A methionine on a β-strand sat in the middle of the binding site on the target, a DUF559 domain-containing protein from Acinetobacter. A 90-residue minibinder paired its own short strand with that one and laid its first helix across it.

Target: MNICIGGDLDGRVIVLDKPCFNAKKVNKTKAENYIKQMYVIHGDVYYFWRDAELKLLEVTQRIEILLAKTKRKSI

Starting binder: SSMDPLVRMFLKVMARAARGARGATARQSLRLFKPGLVEEIARLEAGPDGGSQDTREAIAFFRRMIPMPLSELDRVLVERMGVVVFDRPQ

All structures here were modeled, and every effect on binding is a prediction drawn from them, not a measurement. Each mutant was made from the current lead, initially the starting binder, and compared with it.

## Mutant 1: R8M

Binder R8, in helix 1, grazed target D17 and P19. The predicted effect of methionine was negative, and no reliable pose emerged. Losing a positive charge near the acidic D17 may have been the cost.

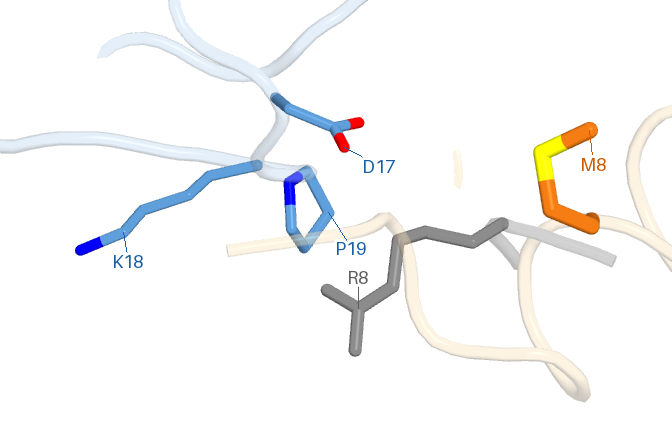
R8M near target D17, K18 and P19, with the old side chain gray, the new one orange and target residues blue. Each close-up shows one of several predicted models, with close polar atoms joined by dashes; the text counts only contacts that most of the models share.

## Mutant 2: S29E

In binder helix 2, S29 lightly touched target V40 and G43. Glutamate was predicted to destabilize the complex, and the binder's placement became uncertain. A longer, charged side chain probably suited this partly nonpolar spot poorly.

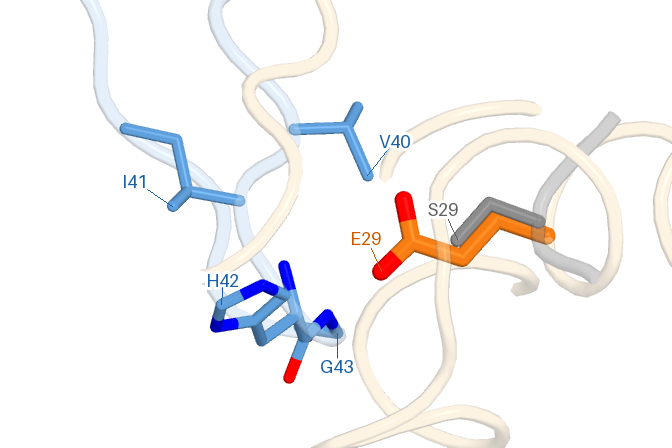
S29E laid onto the earlier pose, with target V40, I41, H42 and G43.

## Mutant 3: D87Y

D87, in the binder's tail, brushed target H42. Tyrosine had a negative predicted effect and gave no trustworthy pose. So faint a contact does not readily explain the loss.

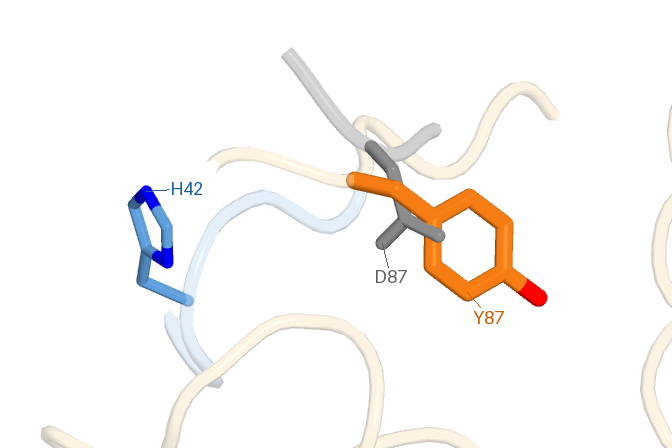
D87Y beside target H42.

## Mutant 4: V78M

V78, on binder helix 4, rested against target L56. Methionine was predicted to destabilize the complex, leaving the docking unresolved. Both side chains are hydrophobic, so valine's compact, branched shape may be what mattered.

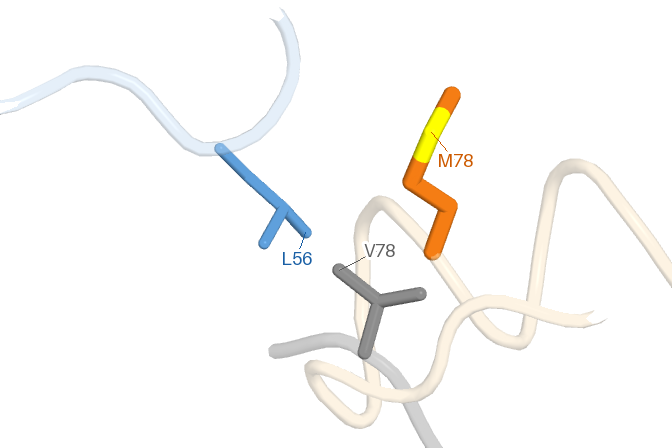
V78M next to target L56.

## Mutant 5: G23T

The binder's loop residue G23 shared a main-chain hydrogen bond with target H42. With threonine the predicted effect was negative, and no dependable pose was found. Glycine allows backbone angles that β-branched residues resist, and the loop may have needed them to reach H42.

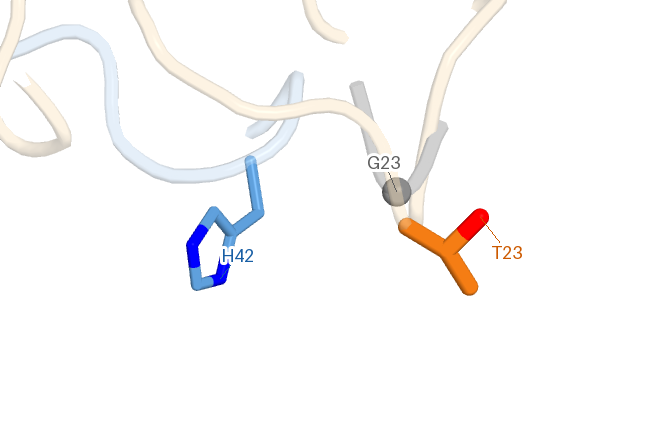
G23T superimposed on the earlier pose, with target H42.

## Mutant 6: A18S

Binder A18 pressed its methyl group from helix 1 against target V40. Serine was predicted to destabilize the complex, and the binder could not be placed with confidence. A hydroxyl is likely costly against valine, and serine also favors helices less than alanine does.

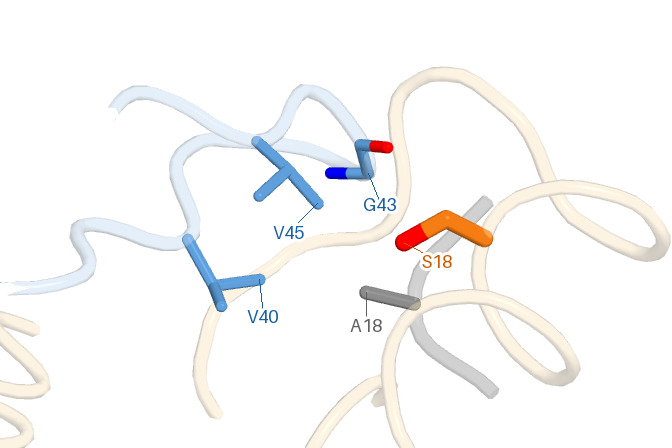
A18S laid onto the earlier pose, with target V40, G43 and V45.

## Mutant 7: V84R

V84, in the binder's strand, made main-chain hydrogen bonds with target M38 and V40 while its side chain nestled against Y39 and L56. The predicted effect of arginine was negative, with no convincing pose. This hydrophobic patch presumably could not accommodate a long, charged group.

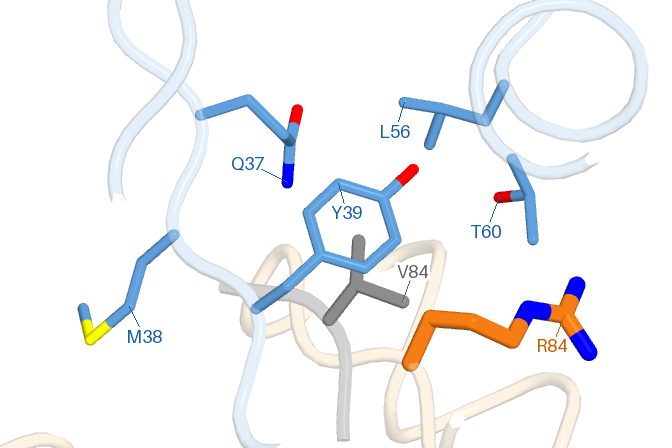
V84R among target Q37, M38, Y39, L56 and T60.

## Mutant 8: L11Y

L11, in binder helix 1, leaned on target M38. Tyrosine left predicted binding essentially unchanged and was not kept. The ring retained M38 and also reached target Y47, so there was apparently room for bulk but little reward.

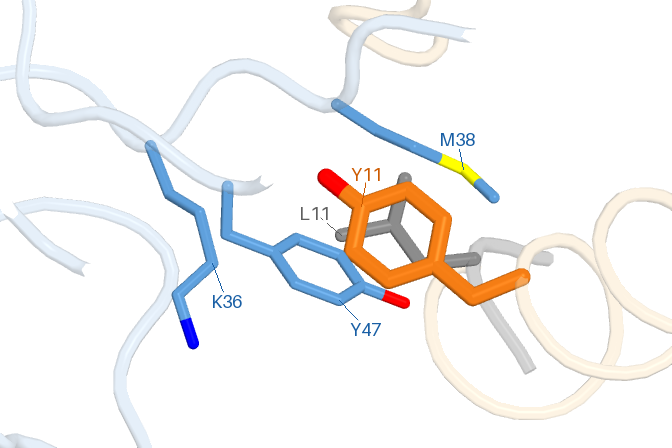
L11Y with target K36, M38 and Y47.

## Mutant 9: V84D

Aspartate replaced binder V84, the strand residue lying against target Y39 and L56. The edit was predicted to destabilize the complex, and no credible pose resulted. With both charges disfavored, the position seemed to need a nonpolar side chain; aspartate is also a poor strand former.

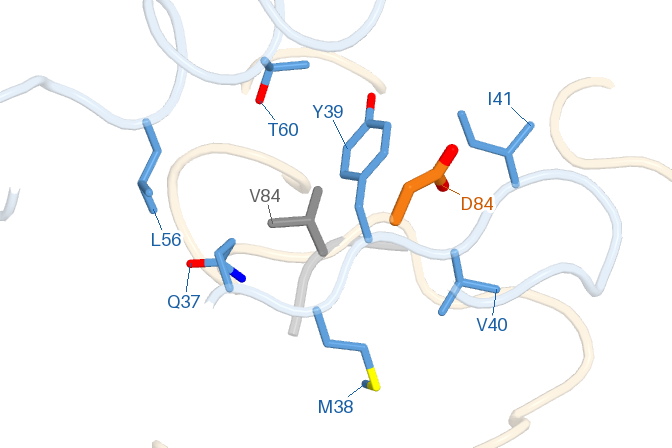
V84D with target Q37 through I41, L56 and T60.

## Mutant 10: F86K

Just past the binder's strand, F86 hydrogen-bonded to the main chain of target V40 and set its ring against I41, T60 and E64. The predicted effect of lysine was strongly positive, and this mutant became the current lead.

K86 kept those contacts and added a salt bridge to E64. Lysine probably suited this mixed surface because its methylenes could cover I41 and T60 while its amine met the carboxylate. Elsewhere, binder V7 gained contact with target P19 and binder R88 formed a salt bridge with target D44, while binder F33 came off target V40.

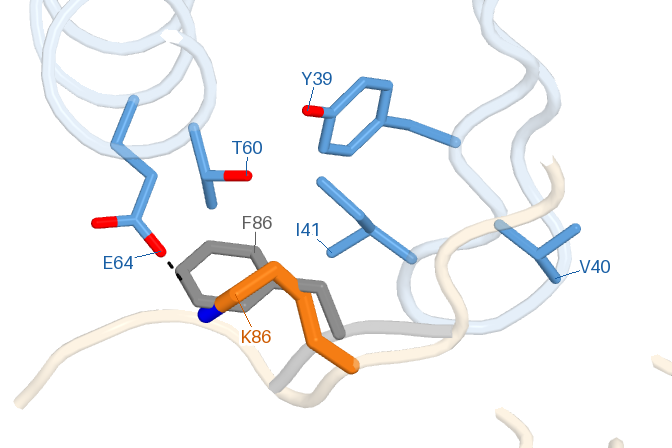
F86K with target Y39, V40, I41, T60 and E64.

## Mutant 11: L11Q

Glutamine took the place of binder L11, which lay against target M38. It was predicted to stabilize the complex and joined F86K in the current lead. Q11 still contacted M38, so the contacts alone did not explain the gain. Its amide may have offered hydrogen bonding that leucine lacked and tyrosine could not position.

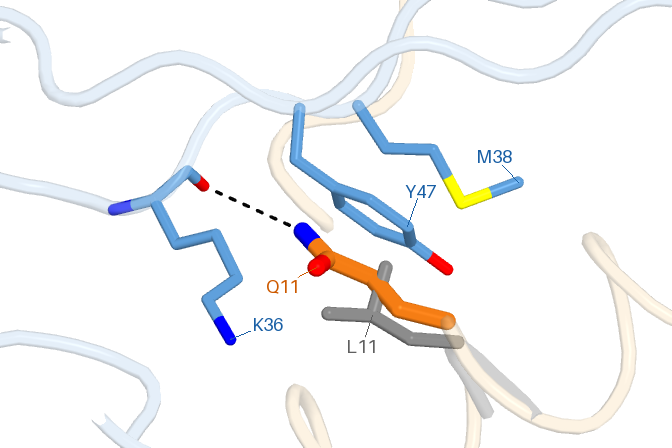
L11Q near target K36, M38 and Y47.

## Mutant 12: A15L

Binder A15, in helix 1, was tucked against target M38 and V45. Leucine had a negative predicted effect. It held only V45, and three other helix 1 contacts disappeared: the R8 salt bridge to target D17, A18 against target V40, and R19 against target V45. The larger side chain likely wedged the helix away.

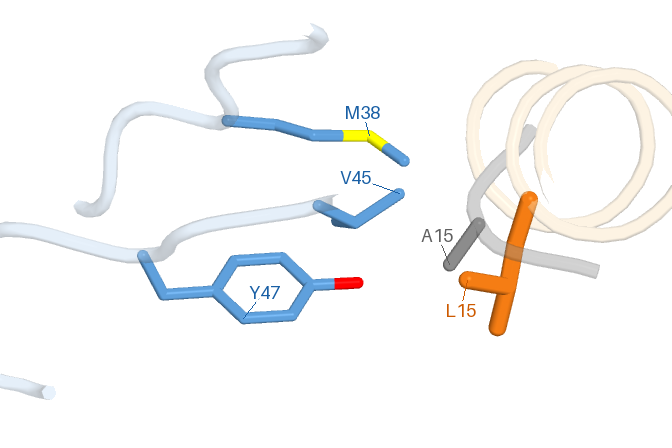
A15L facing target M38, V45 and Y47.

## Mutant 13: G82N

G82, in the loop entering the binder's strand, made a main-chain hydrogen bond with target M38. Asparagine was predicted to stabilize the complex and was carried into the current lead. N82 kept that bond, contacted target I35, and made a backbone hydrogen bond to target Q37, as glycine had in the starting binder. Covering I35, which glycine could not do, plausibly supplied the benefit.

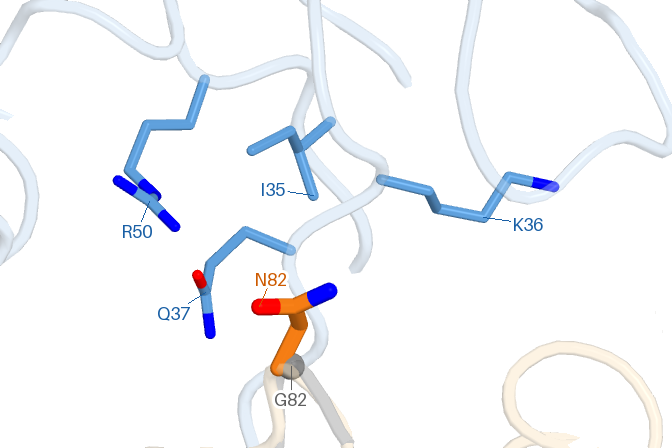
G82N with target I35, K36, Q37 and R50.

## Mutant 14: M81F

M81, in binder helix 4, had no consistent contact with the target. The predicted effect of phenylalanine was neutral, so the current lead stood. The ring found no lasting partner either, and a new contact between binder R88 and target I41 brought no evident advantage.

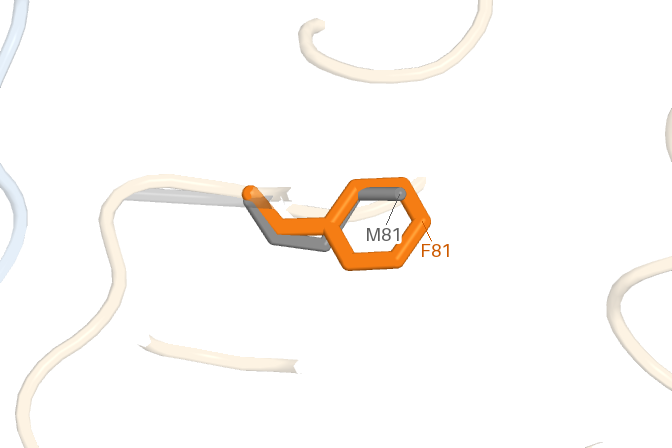
M81F, with no target residue close enough to draw.

## Mutant 15: V83N

V83, in the binder's strand, sat against target M38. Asparagine was predicted to destabilize the complex severely, and no reliable pose remained. The edit probably both removed nonpolar cover from M38 and weakened the pairing strand, since asparagine favors β-structure much less than valine.

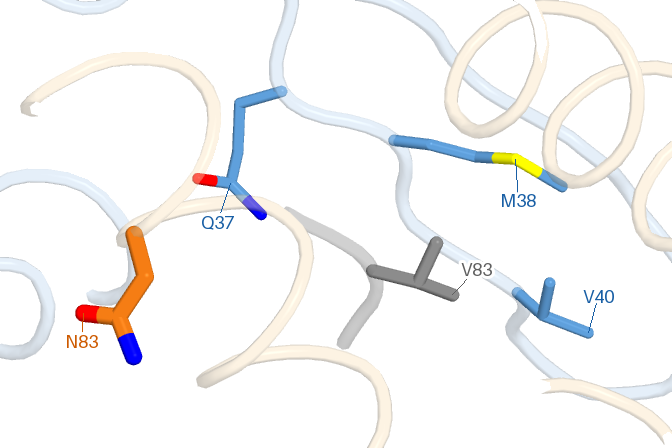
V83N superimposed on the earlier pose, with target Q37, M38 and V40.

## Mutant 16: R19L

Binder R19, in helix 1, only skimmed target G43 in the current lead. Leucine made no appreciable difference to predicted binding and was not adopted. It touched G43 just as faintly, although binder A18 lost its contact with target V40.

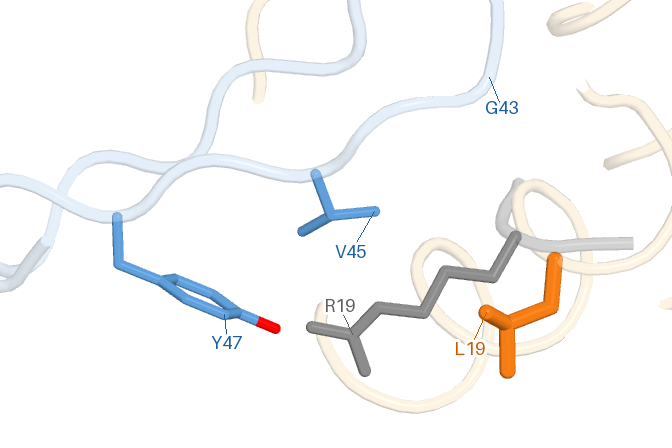
R19L near target G43, V45 and Y47.

## Mutant 17: A15G

Glycine removed the methyl group that binder A15 placed against target V45. Predicted stability stayed about level, and alanine was retained. G15 only grazed target M38 and V45, while binder R88 picked up target K71. Taken with A15L, this suggested that smallness mattered more here than the methyl contact.

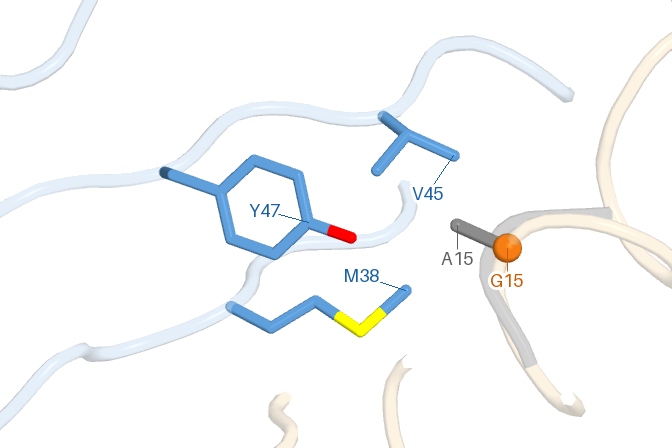
A15G facing target M38, V45 and Y47.

## Mutant 18: R19F

Phenylalanine replaced binder R19, with its glancing contact to target G43. The predicted effect was negligible, leaving the current lead in place. Like leucine, the ring merely brushed G43, as expected for a position on the rim.

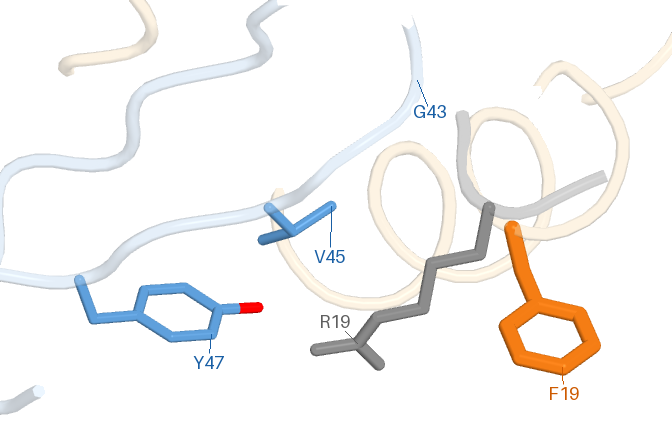
R19F near target G43, V45 and Y47.

## What the predictions favor

The best design overall was L11Q+G82N+F86K, whose predicted effect relative to the start was strongly positive.

Final binder: SSMDPLVRMFQKVMARAARGARGATARQSLRLFKPGLVEEIARLEAGPDGGSQDTREAIAFFRRMIPMPLSELDRVLVERMNVVVKDRPQ

Its interface was modeled with confidence. Binder Q11 hydrogen-bonded to the backbone of target K36, a possible reason for its advantage, and binder R8, R22 and K86 formed salt bridges with target D17, D44 and E64, respectively.

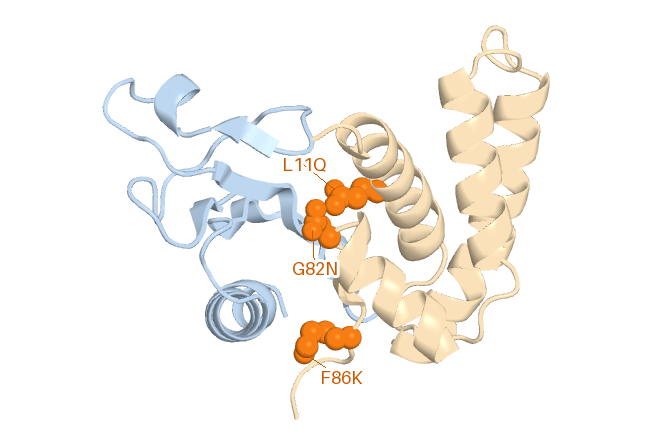
The final complex, with the target pale blue, the binder pale orange and the side chains changed by L11Q+G82N+F86K as orange spheres.

For this target, the predictions favor a binder strand that pairs with the main chain of target M38 and V40, with nonpolar, β-branched residues at binder 83 and 84 covering target M38, Y39 and L56. At the ends of that strand they favor asparagine at 82 against target I35 and, above all, lysine at 86 beside target E64. Binder helix 1 did best with arginine at 8, glutamine at 11, a small residue at 15 and alanine at 18, while positions 19 and 81 were indifferent to the edits tried.

The predictions argue against charge at binder 84, asparagine at 83, bulk at 15 and a hydroxyl at 18, and against the larger side chains tried in place of binder G23, S29, V78 and D87.